# Design review: an antibody Fv against a TipAS domain protein

The target was a TipAS antibiotic-recognition domain-containing protein from Clostridium.

Target sequence: MCPLLYTNTNNKEKWGDINQETSEIFKGFAELRNSDPGSEEVQELVRRWQKYITDNFYTCTNEILSGLGLMYVEDERFKENLDKNGEGTAKLMAEAIKIYCSK

Starting Fv, numbered sequentially along each chain: VH: QVKLVESGGGVVQPGRSLRLSCEASGFGSIFFDNHWVRQAPGKGLEWVAVIWFPEGNKYYADSVKGRFTISRDNSKNTVFMQMDSLRAEDTAVYYCHRTHPILGLPITYWGQGTLVTVSS VL: DIQMTQSPSTLSASVGDRVTITCRASQSIGDFLAWYQQKAGKAPKLLIYKADELDSGVPSRFSGSGSETDFTLTISSLQPDDVATYYCQQVLEYPLTFGQGTKVEIK

In silico complex, binder last:
């Protein structure tokens, strides 16, 4: 069980790996922003995102992930933060998550 | 946008109880860790308690352990703090504060606070 | 518990001055430090997270630096709108302790 990053944790060697995985995932979505949200490549990014949350924070069920996907485009602060990686990142994530969670 | 509204503050005598509420609105409002932060009149900020999303783990400052209980009702989008055995030093404005637990998404929200006054 | 010590407690400066506020942690907290601005009668507002990252919409005259135990909030050119009390907070482990605050005033 991984401890939560901003709570009581002494696992500092994991911080670099966690930041790198997040960066790679968001960069991937940004690079594919004009791609089919249902493509294998985009769907693998969603799987990696769900796994990242589950491994580092809490068990991210499809019910939770679906709700997060909606929040990423409905809440301007989330949308703005995700789109720092490239305009359209949040939109692709939301659409891809919707497909992923409907399977 | 997420909007947080605290209620339940008031004037009570030492040894009595109050229940604070923090009602949230806005899409996705249940996906946050929920904190209470207090500020005594003319003093600094003091972190009081947190409840995690989704596991519901709870942590408290030593000054309130055993007397305060944080809880959450997701169906009402509301976080509570039951404050028992109140003391004069608990007099403060109590802020509801939400943080997104996922590192790299630094999204936070604050309510406007509710005043609790504990005096004889 | 991790103690956070801010310095100075009160700071008075002229418009346009460079203002520096320091925060020291009693043990290493890496970069798990946030800075908040609180104006009289208002809730705190996040300025800086991860020691040096500006929150969205925060003016660029604000900056943060430091790591481990010694941290600094800088206002490069003080403006009247910056009159407030500033708090650091460590966010590494519970309890998530605040510094005692630094009140910034215009001369």
């Amino acid at each position: 069980m991984c401890p939560l990053l901003y709570t009581n944790t002494n696992n500092k060697e994991k911080w670099g790996d966690i930041n790198q995985e997040t960066s790679e995932i968001f960069k991937g979505f940004a690079e594919l922003r004009n791609s089919d949200p249902g493509s294998e490549e985009v769907q693998e990014l969603v799987r990696r995102w769900q796994k990242y949350i589950t491994d580092n924070f809490y068990t991210c069920t499809n019910e939770i992930l679906s709700g997060l996907g909606l929040m990423y485009v409905e809440d301007e602060r989330f949308k703005e933060n995700l789109d720092k990686n490239g305009e359209g990142t949040a939109k692709l994530m939301a659409e891809a998550i919707k497909i992923y969670c409907s399977k | 946008q997420v909007k947080l509204v605290e209620s339940g503050g008031g004037v009570v005598q030492p040894g009595r109880s109050l229940r604070l509420s923090c009602e949230a609105s806005g899409f996705g409002s249940i996906f946050f860790d929920n904190h209470w932060v207090r500020q005594a009149p003319g003093k600094g900020l003091e972190w009081v308690a947190v409840i995690w999303f989704p596991e519901g783990n709870k942590y408290y400052a030593d000054s309130v352990k055993g007397r305060f209980t944080i809880s959450r009702d997701n169906s009402k989008n509301t976080v509570f703090m039951q404050m028992d055995s109140l003391r004069a030093e608990d007099t403060a404005v109590y802020y509801c504060h939400r943080t997104h637990p996922i590192l790299g998404l630094p999204i936070t929200y604050w309510g406007q606070g509710t005043l609790v006054t504990v005096s004889s | 518990d991790i103690q956070m010590t801010q310095s100075p407690s009160t700071l008075s400066a002229s418009v346009g001055d460079r203002v520096t506020i320091t925060c020291r942690a009693s043990q290493s907290i890496g970069d798990f430090l946030a800075w908040y601005q609180q104006k009289a009668g208002k809730a705190p507002k996040l300025l800086i997270y991860k020691a040096d990252e500006l929150d969205s919409g925060v003016p660029s005259r604000f900056s943060g630096s430091g790591s481990e135990t010694d941290f600094t909030l800088t206002i490069s050119s003080l403006q009247p709108d910056d009159v407030a009390t500033y708090y650091c907070q460590q966010v590494l482990e519970y309890p998530l302790t605040f510094g005692q605050g630094t009140k910034v005033e215009i001369k």

All structures and changes in binding were predicted computationally, and none was confirmed by measurement.

## CDR-H3 and the light-chain loops

The first mutant carried light Y94W, and predicted binding moved downward from the starting design. Light Tyr94, in CDR-L3, had only grazed target Tyr6 and Thr7, and the larger tryptophan found no steady partner. The pose shifted: light Leu92 gained a backbone hydrogen bond to target Asn11, while heavy Phe31 lost target Leu68 and heavy Ile102 lost target Phe57. The starting design remained the template, the best design so far.

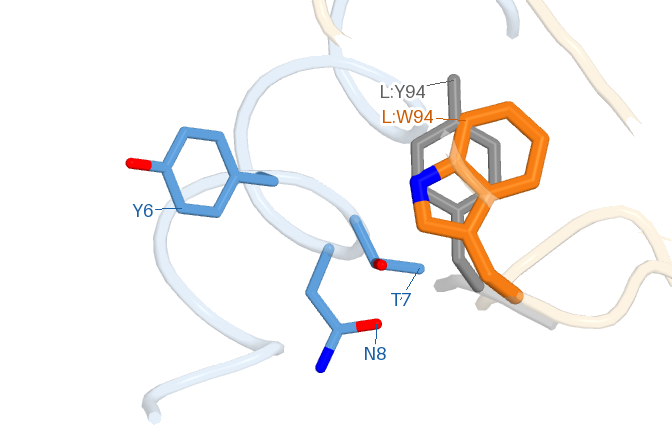
Light Y94W near target Tyr6, Thr7 and Asn8, with the old side chain gray, the new one orange and target residues blue. These views use one predicted model apiece and draw its polar contacts as dashes; a bond that most other predictions lack is treated as absent in the text.

The short version for heavy H100Y: likely better binding. In CDR-H3, histidine had packed against target Phe78 alone. Tyrosine kept that contact, reached target Leu68 and Met71, and hydrogen-bonded to target Tyr72. A larger ring with a polar tip apparently suited this mostly hydrophobic patch, and the mutant became the template.

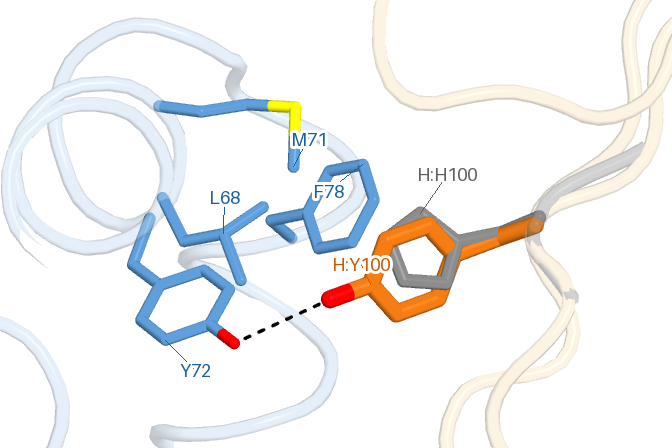
Heavy H100Y among target Leu68, Met71, Tyr72 and Phe78.

With light F32L, D55E and Y94F, predicted affinity fell sharply. Light Phe32 had rested against target Trp15, whereas leucine only brushed target Gly16. Light Glu55 preserved the salt bridge to target Arg77, and light Phe94 picked up target Tyr6 and Glu13. However, the pose moved, parting heavy Leu103 from target Trp15 and heavy Leu105 from target Phe78. No single substitution could be blamed, and none was kept.

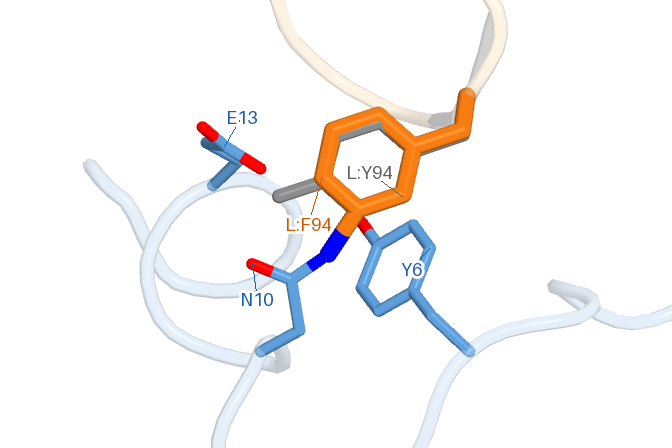
Light Y94F near target Tyr6, Asn10 and Glu13, with the old binder laid onto the new pose.

Modelled binding after heavy G28T and L103G was better than the template's. Heavy Thr28, in CDR-H1, made no steady contact where glycine had grazed target Met71. Heavy Gly103 gave up leucine's packing against target Trp15 and Phe57 but formed a backbone hydrogen bond to target Tyr52. Heavy Ser29, Ile102 and Pro106 gained target Met71, Tyr58 and Asn81 respectively, although heavy Tyr100 lost target Leu68. Glycine may have let CDR-H3 settle differently, but its effect was not isolated. Both substitutions were carried forward.

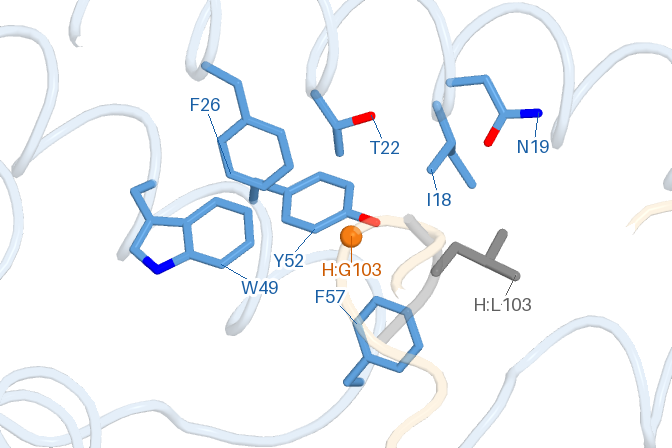
Heavy L103G with nearby target residues, including Trp49, Tyr52 and Phe57.

With heavy I107R and light Y49H, the modelled complex seemed far more loosely bound. Heavy Ile107 had lain against target Arg77, Phe78 and Asn81, while light Tyr49, in the framework, had skimmed target Lys84. The mutant could not be placed reliably, so its contacts were unknown. Repulsion between the new arginine and target Arg77 was one plausible cause. The pair was dropped.

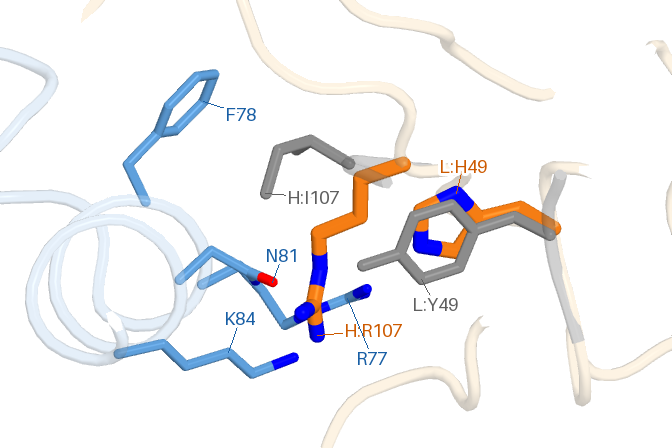
Heavy I107R and light Y49H laid onto the template's pose, near target Arg77, Phe78, Asn81 and Lys84.

Introducing light F32M gave no appreciable shift in predicted binding. Phenylalanine at this CDR-L1 position had touched target Leu4 and Trp15, and methionine retained only Trp15. A flexible hydrophobic side chain seemed an adequate stand-in for the ring, but the template stayed unchanged.

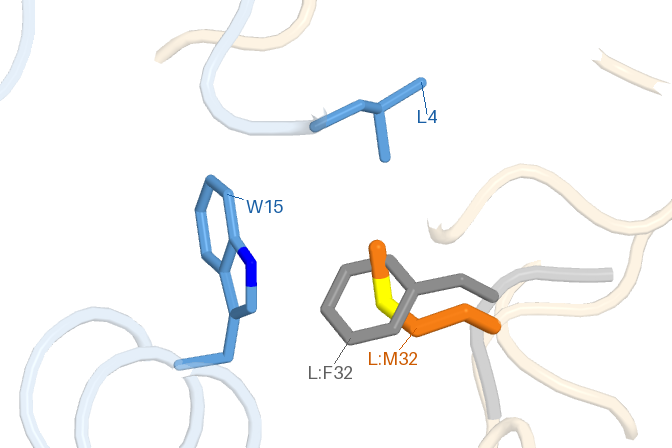
Light F32M beside target Leu4 and Trp15.

## CDR-H1 and CDR-L1

For heavy F27W with heavy N57Y, predicted binding moved in neither direction. Tryptophan kept phenylalanine's contacts with target Met71 and Glu74 and added target Asp75. In CDR-H2, heavy Tyr57 just reached target Met1, where asparagine had had no steady partner, while heavy Pro101 lost target Phe57. These changes may have cancelled out, and neither substitution was retained.

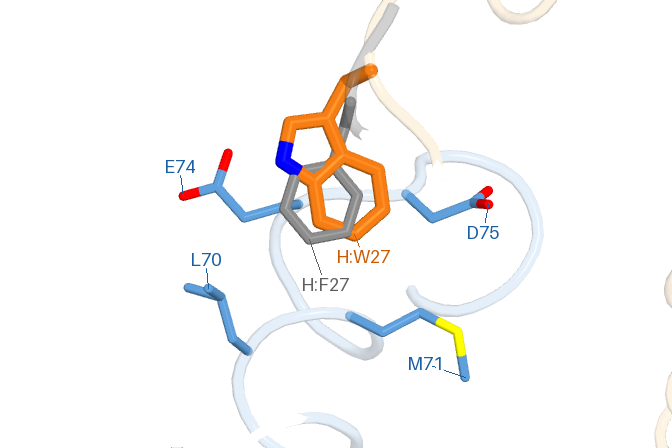
Heavy F27W near target Leu70, Met71, Glu74 and Asp75.

The short version for heavy F31Y with light G30L and V91S: likely better binding. Heavy Tyr31 covered target Ile64, Gly67, Leu68 and Met71, just as phenylalanine had. Light Leu30 packed against target Lys12, which glycine had hardly reached, and neighbouring light Asp31 gained a hydrogen bond to target Trp15. Light Ser91 brushed target Met1 and Cys2 as well as Leu5, which valine had also grazed. The CDR-L1 contacts offered a possible explanation, though the credit could not be divided. All three substitutions entered the template.

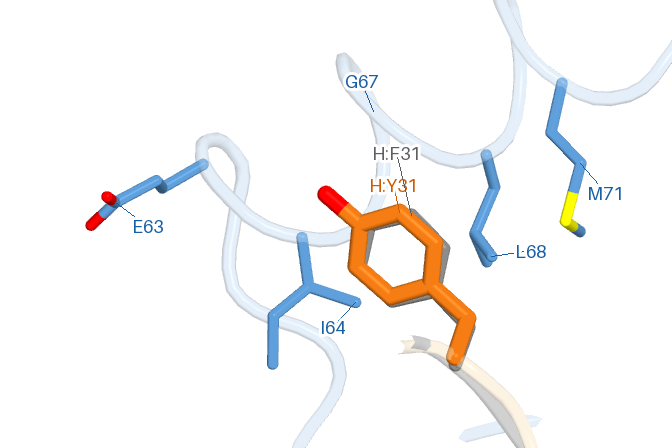
Heavy F31Y beside target Glu63, Ile64, Gly67, Leu68 and Met71.

With heavy Y31R and light F32D and D55F, computed affinity dropped steeply, and no dependable pose emerged. Heavy Tyr31 had covered the nonpolar helix face from target Ile64 to Met71, light Phe32 had met target Met1, Cys2 and Trp15, and light Asp55 had paired with target Arg77. Putting charges at packing sites while removing a salt-bridge partner probably mismatched the chemistry in several places. The template was retained.

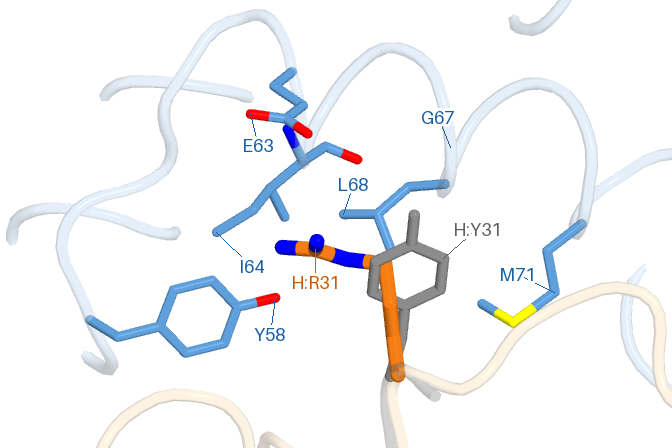
Heavy Y31R laid onto the template's pose, near target Ile64, Gly67, Leu68 and Met71.

## Around target Arg77 and Trp15

Predicted binding after heavy Y109W was worse than the template's. At the end of CDR-H3, tyrosine had hydrogen-bonded to target Asp75 and leaned on target Arg77. Tryptophan exchanged both for packing against target Phe78, suggesting that the hydroxyl and its placement mattered more than extra aromatic surface. Tyrosine stayed.

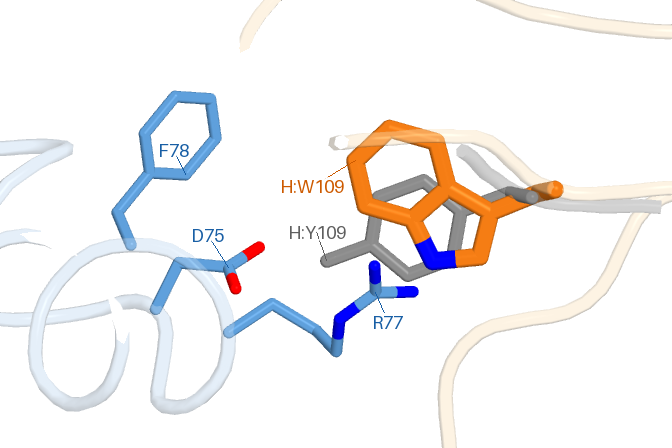
Heavy Y109W beside target Asp75, Arg77 and Phe78.

With light D31E, the modelled complex seemed about as tightly bound. The longer glutamate packed against target Trp15 in place of aspartate's hydrogen bond, and light Phe32 gained target Leu4. The trade appeared roughly even and was not carried forward.

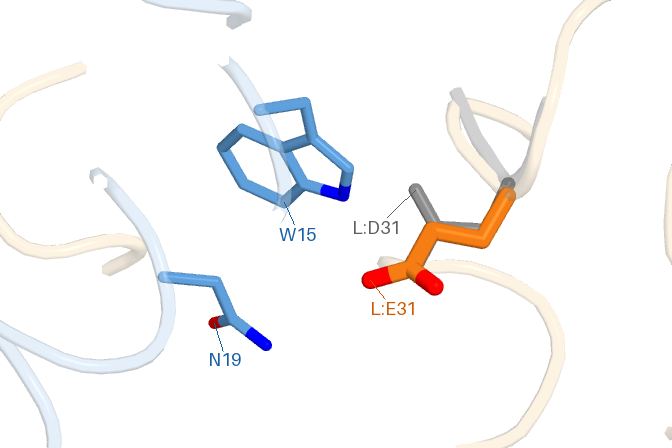
Light D31E near target Trp15 and Asn19.

## The heavy-chain loops against the target's helices

Introducing heavy F27E and I102F brought a large decline in predicted binding. Heavy Phe27 had packed against target Met71, Glu74 and Asp75, but glutamate held no steady contact, perhaps repelled by the acidic pair. Heavy Phe102 kept isoleucine's contacts with target Trp49, Ile53, Phe57 and Tyr58 but lost target Tyr52. Light Asp31 also lost its hydrogen bond to target Trp15. New contacts from light Ser56 to target Glu80 and light Glu93 to target Thr7 apparently did not compensate, and the mutant was set aside.

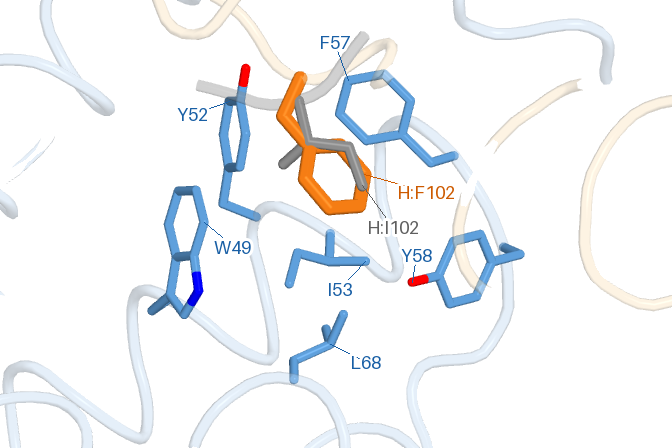
Heavy I102F among target Trp49, Tyr52, Ile53, Phe57, Tyr58 and Leu68.

For heavy F27M with heavy P106L, predicted binding was essentially level. Methionine reduced phenylalanine's packing to a faint touch on target Asp75. Leucine lost proline's backbone hydrogen bond to target Arg77 and its contact with target Asn81, and heavy Leu105 left target Phe26 and Phe78. In return, light Ser56 hydrogen-bonded to target Glu80 and light Leu96 met target Met1. The contacts did not readily explain why the losses cost so little. The template stood.

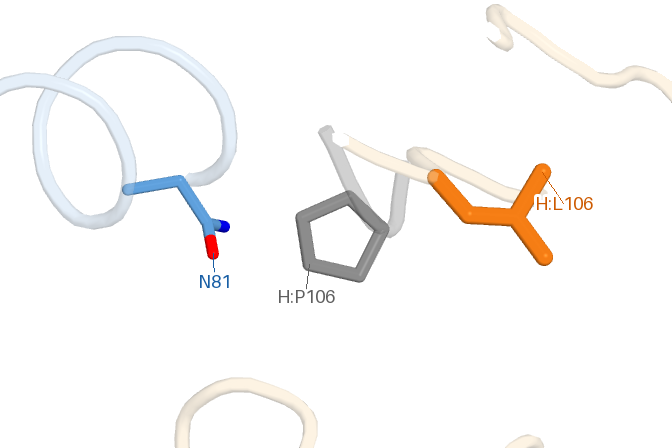
Heavy P106L beside target Asn81.

The short version for heavy Y100K: likely much worse binding. Tyrosine had packed against target Met71 and Phe78 and hydrogen-bonded to target Tyr72, whereas the lysine mutant yielded no trustworthy pose. A flexible, charged side chain presumably suited this patch poorly, and tyrosine was kept.

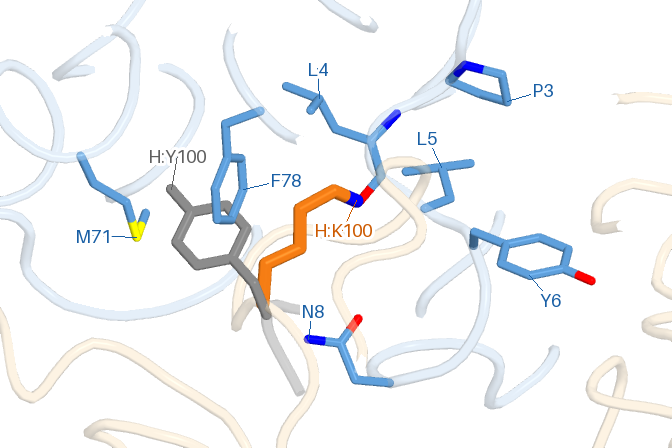
Heavy Y100K laid onto the template's pose, with target residues including Tyr6, Met71 and Phe78.

With heavy Y31W and light E93L, expected affinity fell a long way. Tryptophan kept tyrosine's contacts with target Ile64 and Leu68 but lost target Gly67 and Met71. Heavy Ser29 also lost target Met71, and heavy Phe53 lost target Tyr58 and Ile64, although heavy Tyr100 regained target Leu68. Light Leu93 packed against target Leu5 and Tyr6, where glutamate had only grazed Leu5. The bulky indole may have displaced its neighbours, but it was not tested alone. Neither substitution was kept.

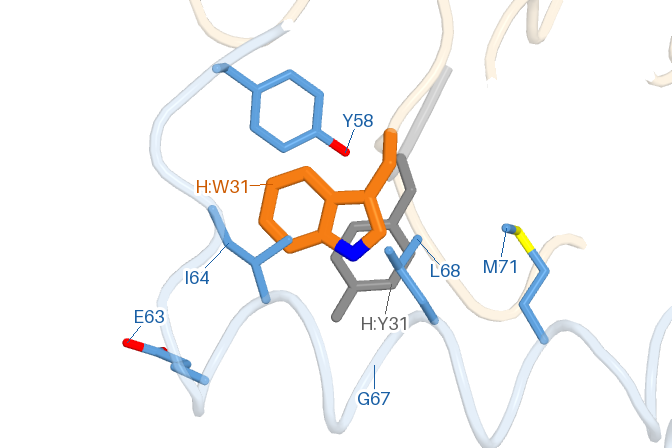
Heavy Y31W near target Tyr58, Ile64, Gly67, Leu68 and Met71.

## The whole interface

The best design combined heavy G28T, F31Y, H100Y and L103G with light G30L and V91S. It was predicted to bind far better than the starting design, with a confidently modelled interface.

Final Fv: VH: QVKLVESGGGVVQPGRSLRLSCEASGFTSIYFDNHWVRQAPGKGLEWVAVIWFPEGNKYYADSVKGRFTISRDNSKNTVFMQMDSLRAEDTAVYYCHRTYPIGGLPITYWGQGTLVTVSS VL: DIQMTQSPSTLSASVGDRVTITCRASQSILDFLAWYQQKAGKAPKLLIYKADELDSGVPSRFSGSGSETDFTLTISSLQPDDVATYYCQQSLEYPLTFGQGTKVEIK

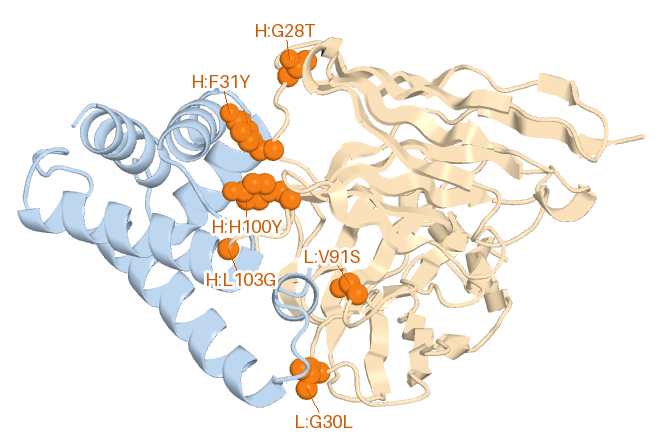
The final complex, with the target pale blue, the binder pale orange and side chains that differ from the start as orange spheres.

The predictions favored a largely hydrophobic heavy-chain surface against the target's helices. The clearest preferences, each isolated by single substitutions, were for tyrosine at heavy 100 and 109, combining ring packing with hydrogen bonds to target Tyr72 and Asp75 respectively. Heavy Ile102, Leu105 and Ile107 supplied aliphatic packing, and phenylalanine or tyrosine at heavy 31 covered the helix around target Gly67. Glycine at heavy 103 and leucine at light 30 were favored only as parts of combinations. Light 32 accepted phenylalanine or methionine against target Trp15, and an acidic residue at light 55 paired with target Arg77.

The predictions argued against lysine at heavy 100 and tryptophan at heavy 109 or light 94. Less certainly, because other substitutions came with them, they disfavored tryptophan at heavy 31, arginine at heavy 31 or 107, and acidic residues at heavy 27 or light 32. Overall, they favored keeping these packing sites uncharged, and extra bulk alone was no reliable route to tighter predicted binding.